Side-chain swaps in a minibinder against an SCP2 domain protein

The target is an SCP2 sterol-binding domain-containing protein from an Actinomycetota bacterium.

Target sequence: MPRFLSPQWIEEASAAAATSPELAEASAGVHLVVQQVVTGGPDADVRYVVSFSDGQARLRAGEAADADVTFTTDWESAVAVATGTASAQDAFTSGRLRVRGDVTALLRHARALDGLHAVFAGLRERTTY

Starting binder: MESLAAAFARRFFKGDFRGILLFVRLLLEQAVEGNDEAMEDARAMIRDFWDELSEEQQEELMRVFEPKYEEYLRRQ

Structure prediction before any mutation:
Amino acid sequence: MPRFLSPQWIEEASAAAATSPELAEASAGVHLVVQQVVTGGPDADVRYVVSFSDGQARLRAGEAADADVTFTTDWESAVAVATGTASAQDAFTSGRLRVRGDVTALLRHARALDGLHAVFAGLRERTTY
Amino acid sequence: MESLAAAFARRFFKGDFRGILLFVRLLLEQAVEGNDEAMEDARAMIRDFWDELSEEQQEELMRVFEPKYEEYLRRQ
């Protein structure tokens, strides 16, 4: 089982996102590039990009110069949200999930982000945290 | 008739005032940098939640909003 946020995990998450009919529906008409930054793990910080293009969602490792929105969170909070032991709302209100960029785009496309969260939930049984 | 911004806030924050306040602050920061849609969203959230807030919460929200709105108008 791949480790959370490893290169292999990101590839598997991208395949799961690409084949989720629920996410395809939630992301219809969405054009959004989200930069994710996860800090404080045992290794280097992890950076990955989630791209939505009209019903197609993909993940890749690295950075996007054209990111619309950047989420930055620490490792423990990223694991807690991914495993469902804490909410993204709690991480945001405690300052451990930070948001920068075009926040109004985030409002318009909240359903796509919910759909992505559901894909991550579906990967829990196949993930080493 | 509830705005998109208020509907998002209800679903995401579930009435938690702290989350609503922080999100309004984020919108206002975007607004003063030139994003007029962010100002409209901030104002819509304040309007749509107003009657649900205590007087103390209303005062706290206005202490955040008013200086940012004044700054926004100066940059117009």

Every structure and outcome here comes from computational prediction, not from experiment.

Step 1. Basically, A5G+E37V leaves predicted binding where it was. Binder position 5 only grazes target L107 either way. V37 keeps the contact with target T104 but loses the salt bridge to target R108, which suggests that this charge pair is dispensable. The starting design remains the parent.

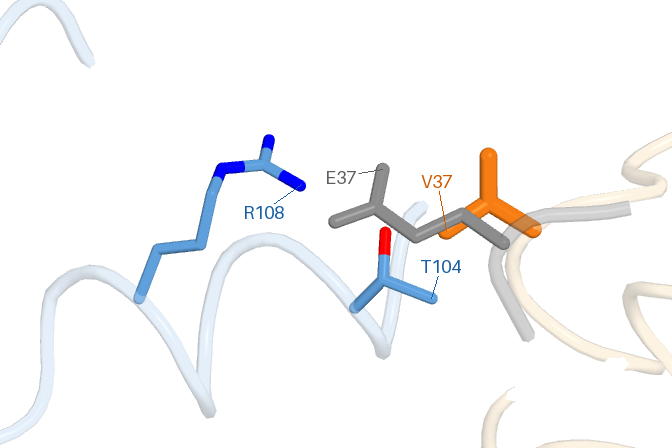
E37V near target T104 and R108, with the old side chain gray, the new one orange and target residues blue. Dashes in these pictures mark polar contacts in a single prediction; only those that persist from model to model count as bonds in the text.

Step 2. When you put F12S+L22W into the binder, predicted affinity falls sharply. In the parent, F12 lies against target A88 and Q89, and L22 against target F92 and T93. Serine may leave a gap, or tryptophan may crowd its neighbors, but the variant cannot be placed reliably.

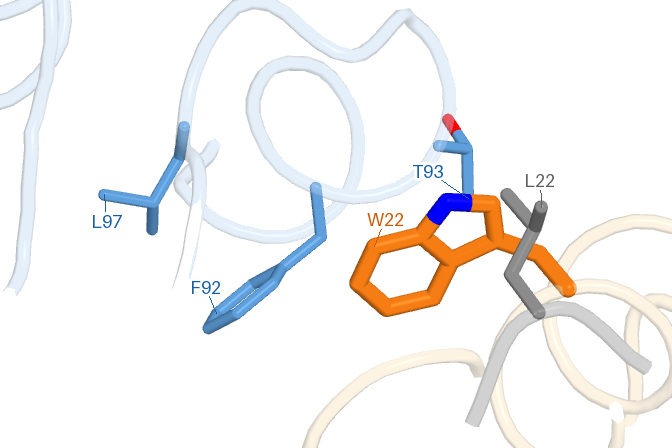
L22W with target F92, T93 and L97.

Step 3. For R11Y+F13W, the predicted call is much worse. Tyrosine cannot reproduce R11's salt bridge to target D114, and tryptophan may be too large where F13 meets target F92. The new binding geometry is uncertain, and either swap could be responsible.

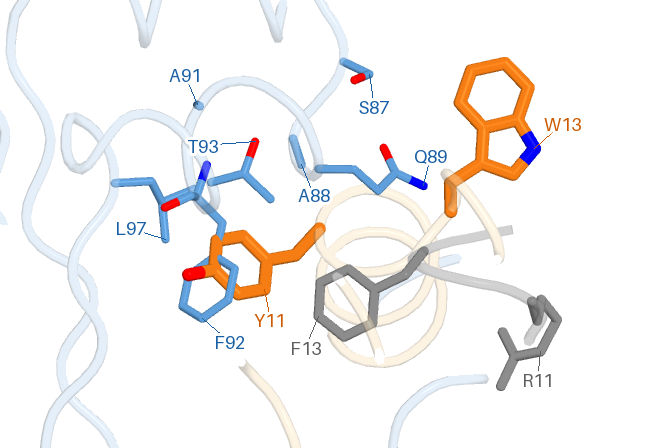
R11Y+F13W laid onto the parent's pose, with target residues including A88, Q89 and F92.

Step 4. Consider F13M+F23Y, which is expected to weaken binding greatly. Methionine removes a ring from beside target F92, while tyrosine adds a hydroxyl where F23 touches target V103 and L107. Burying that polar group could be costly, though no dependable complex emerges to show it.

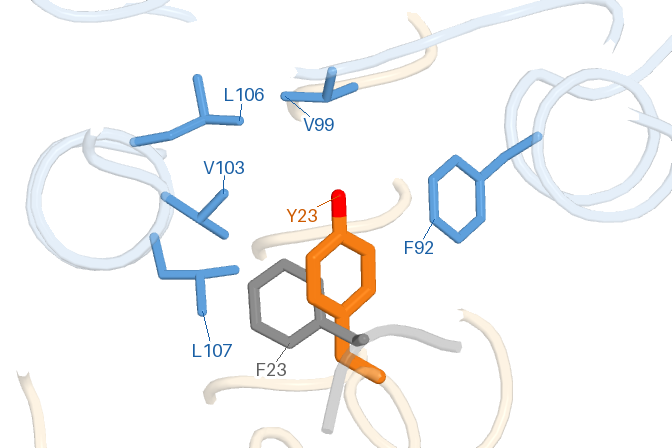
F23Y among target F92, V99, V103, L106 and L107.

Step 5. F13S+L27H pushes modelled binding steeply downward. The parent's F13 and L27 cover target F92 and V103, respectively. The variant has no settled placement, plausibly because both replacements are polar and make poor partners for these greasy side chains.

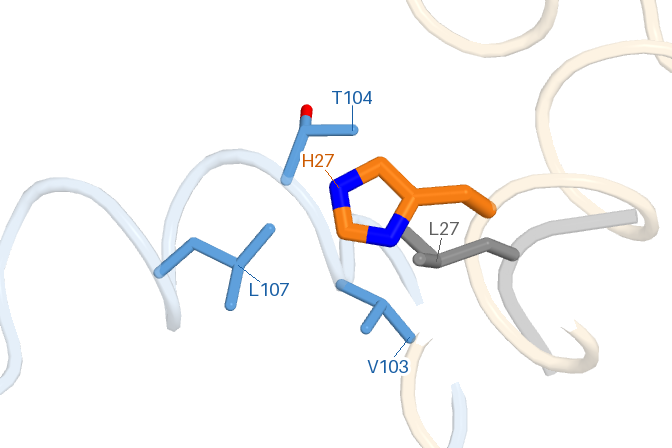
L27H superimposed on the parent's pose, beside target V103, T104 and L107.

Step 6. With L4H+L22N in the binder, computed affinity falls. H4 improves on leucine's glancing contact, resting on target L107 and hydrogen bonding to its backbone, and binder L26 reaches target V99. N22 keeps target F92 but loses T93. An amide against that aromatic ring may cost more than the new contacts repay.

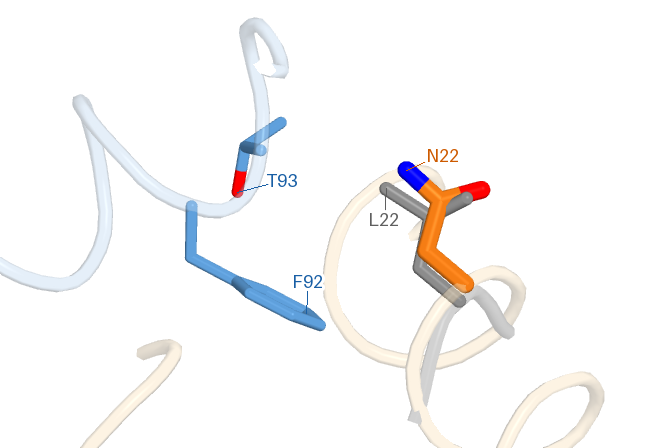
L22N beside target F92 and T93.

Step 7. The prediction for F13N+L22F is much weaker binding. Both parent residues touch target F92, and the variant's position is unresolved. A ring added at binder position 22 apparently cannot replace the one lost at 13, and might itself be too bulky.

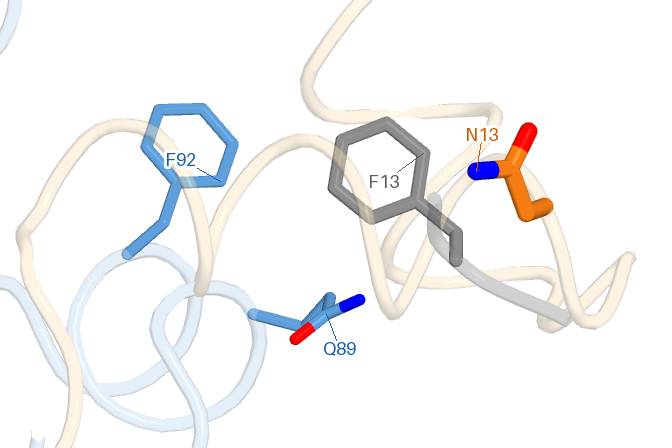
F13N overlaid on the parent's pose, with target Q89 and F92.

Step 8. Take L27T+E37H, which greatly worsens predicted binding. Threonine offers target V103 less hydrocarbon than leucine does, and histidine gives up the salt bridge to target R108. Since step 1 tolerates losing that bridge, suspicion falls on T27 or on histidine itself, with no trustworthy structure to decide.

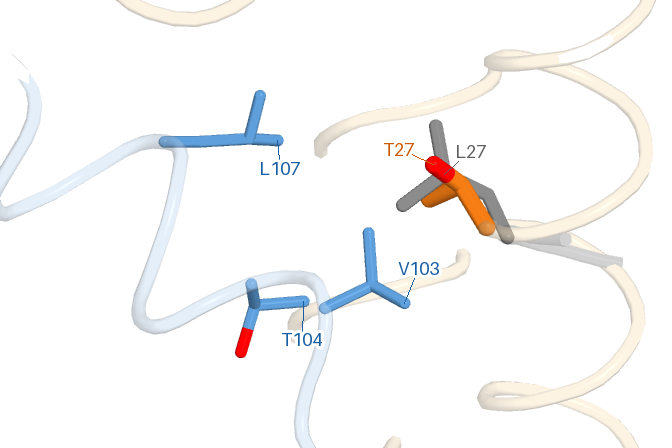
L27T near target V103, T104 and L107.

Step 9. Basically, Q30P+E37K sends predicted binding downward. Proline cannot make Q30's hydrogen bond to the backbone of target G101 and may distort the binder's second helix. Lysine could also repel target R108. Both are inferences from the parent, as the variant docks ambiguously.

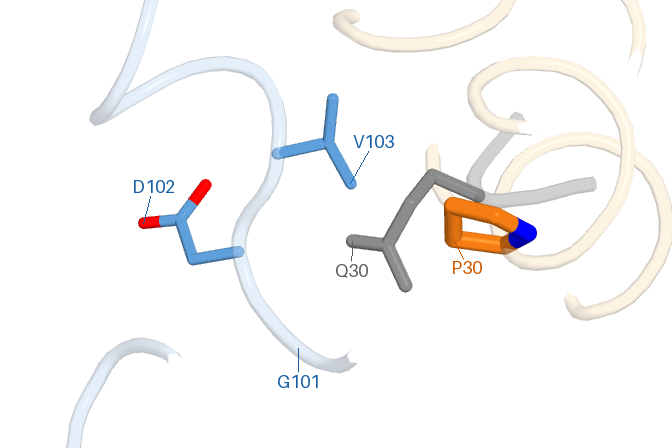
Q30P beside target G101, D102 and V103.

Step 10. When you introduce L4Y+A38S, predicted affinity holds. Both positions start with only faint contacts. Y4 now lies against target L107 and R108, hydrogen bonding to the latter's backbone; S38 bonds to target T104; and binder A5 settles against target L107. The added contacts do not explain the flat result, and the parent stays.

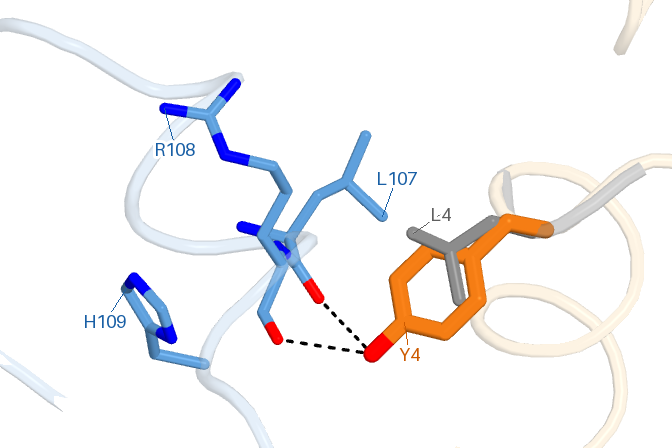
L4Y with target L107, R108 and H109.

Step 11. For F12L+R18H, the computed call is worse. R18 merely brushes target T93, whereas F12 sits against target A88 and Q89, with a backbone hydrogen bond to Q89. Losing the ring seems the likelier cause, although the variant's contacts cannot be read reliably.

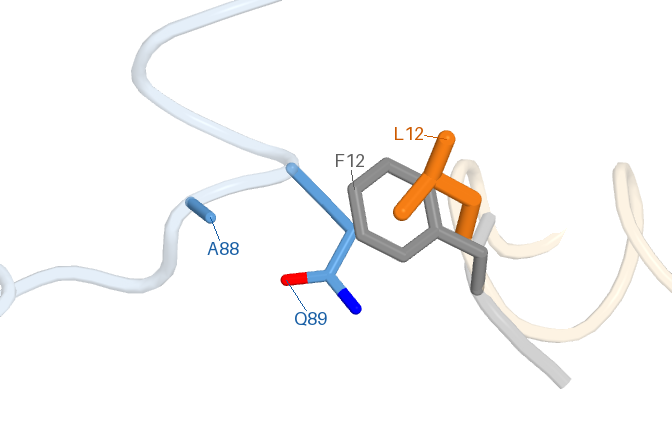
F12L beside target A88 and Q89.

Step 12. Consider L27W+E37D, which is predicted to worsen binding. Tryptophan may overfill leucine's place against target V103, and aspartate has less reach toward target T104 and R108. The modelled arrangement is too uncertain to confirm either idea.

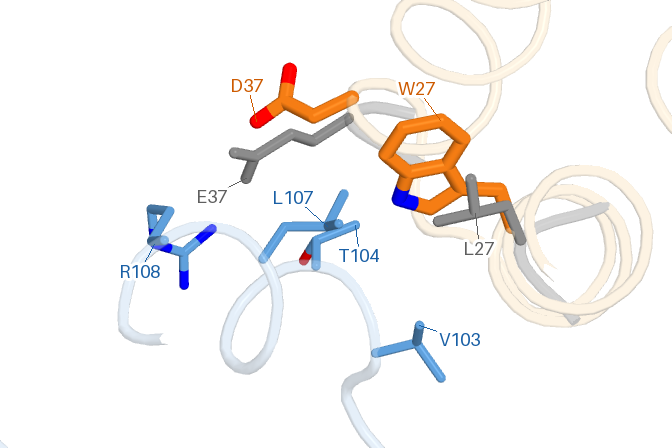
L27W+E37D laid onto the parent's pose, with target V103, T104, L107 and R108.

Step 13. L22A+D41E pushes predicted binding strongly upward. A22 keeps target F92 but releases T93, and E41 only skims target T104 and L107, whereas D41 pressed on L107. Binder L4 and L26 gain target L107 and V99, respectively, while binder L27 leaves target V103. A small nonpolar residue at 22 may let the helix settle without asparagine's polar penalty, or easing a carboxylate off L107 may help. Both swaps carry forward in the new parent.

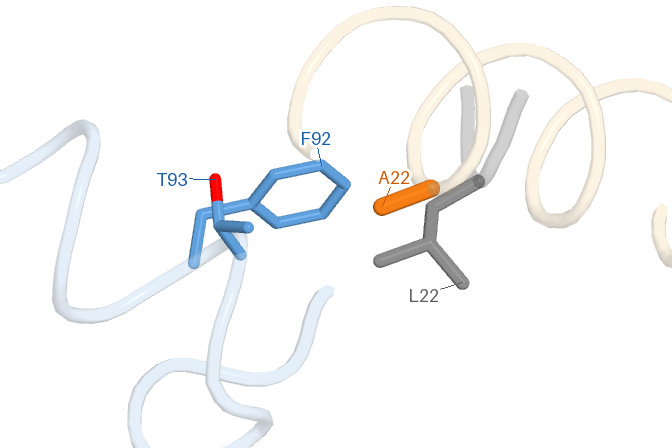
L22A beside target F92 and T93.

Step 14. When you put G19E+E41D into this parent, expected affinity drops a long way. G19 sits lightly by target F92 and T93, and glutamate there brings negative charge near target D90. D41 returns to target L107, and binder F12 trades target A88 for A110. Repulsion is a plausible cause, but the reversal at 41 could contribute.

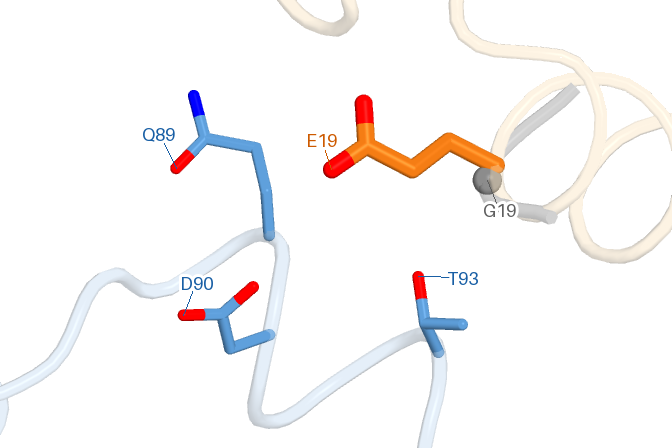
G19E with target Q89, D90 and T93.

Step 15. For R25E+Q30N, the predicted call is better. Q30 hydrogen bonds to the backbone of target G101; the shorter N30 bonds to the backbone at both G101 and V103, still resting against V103. Binder N35 gains a hydrogen bond to target T104. Position 25 has no lasting contact either way, so N30 is the likelier contributor, though it is not tested alone. This becomes the parent.

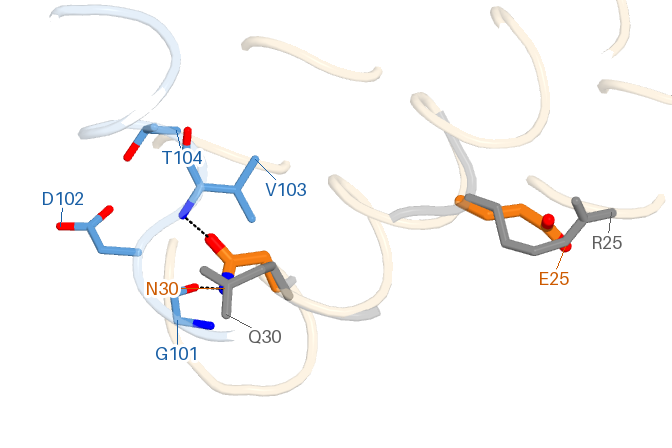
R25E+Q30N with target G101, D102, V103 and T104.

Step 16. Take L26V+N30L, which greatly weakens modelled binding. V26 keeps target F92 but no longer reaches V99 or V103. L30 touches target R100 and V103 without asparagine's backbone hydrogen bonds, and binder N35 loses its bond to target T104. Among other shifts, binder R11 nears target R111, a like charge. A new salt bridge from binder E33 to target R100 apparently cannot compensate.

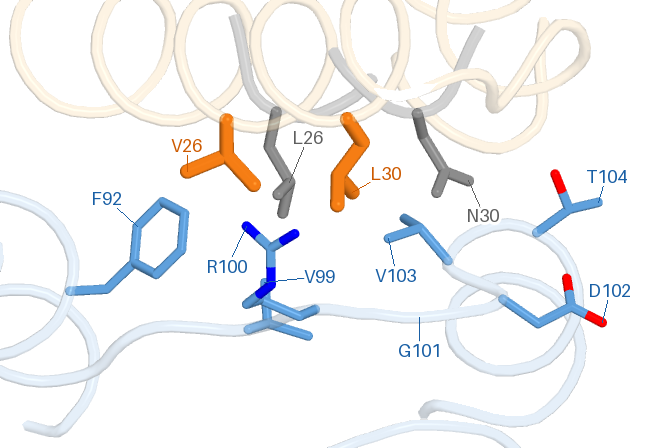
L26V+N30L among target residues including F92, V99, R100, G101 and V103.

Step 17. Basically, R18K+E66R moves predicted binding nowhere. Lysine preserves arginine's charge and its slight touch on target T93, and binder position 66 has no persistent target contact before or after. Both seem peripheral, and the parent is retained.

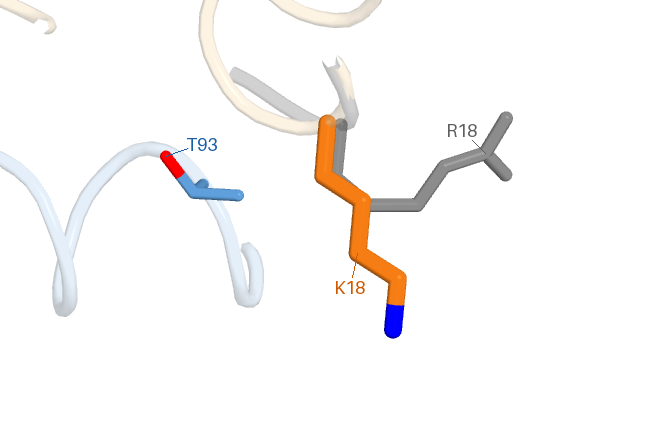
R18K beside target T93.

The best design is the parent from step 15, carrying L22A+R25E+Q30N+D41E. Its interface is confidently modelled, and it is predicted to bind far better than the start.

Final binder: MESLAAAFARRFFKGDFRGILAFVELLLENAVEGNDEAMEEARAMIRDFWDELSEEQQEELMRVFEPKYEEYLRRQ

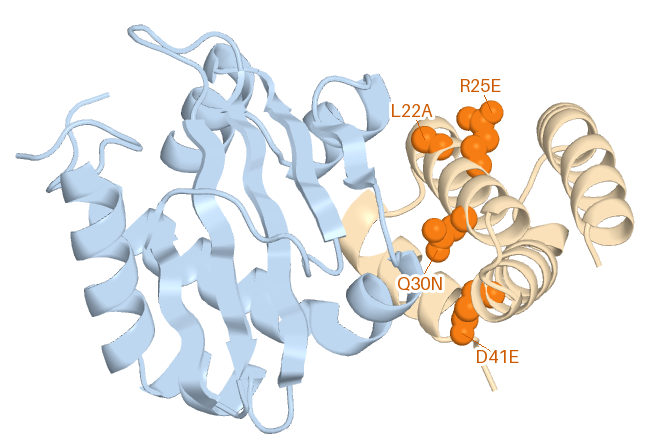
The final complex, with the target pale blue, the binder pale orange and side chains that differ from the start as orange spheres.

The predictions favor a hydrophobic binder face over target F92, V99, V103 and L107. On the binder's first helix, L4 and F8 cover target L107, F12 meets target A88 and Q89, and F13 meets target F92. On the second, F23 and L26 span from target F92 to V103. Keeping phenylalanine at 12, 13 and 23, leucine at 26 and a small alanine at 22 is favored, although all the evidence comes from paired swaps.

Around that core, the favored design uses short amides: N30 for the target backbone at G101 and V103, and N35 for target D102 and T104. It has glutamate at 41, while the salt bridge from binder E37 looks optional. The predictions argue against polar or oversized side chains in the core, proline or leucine at 30, and an acid at 19 near target D90.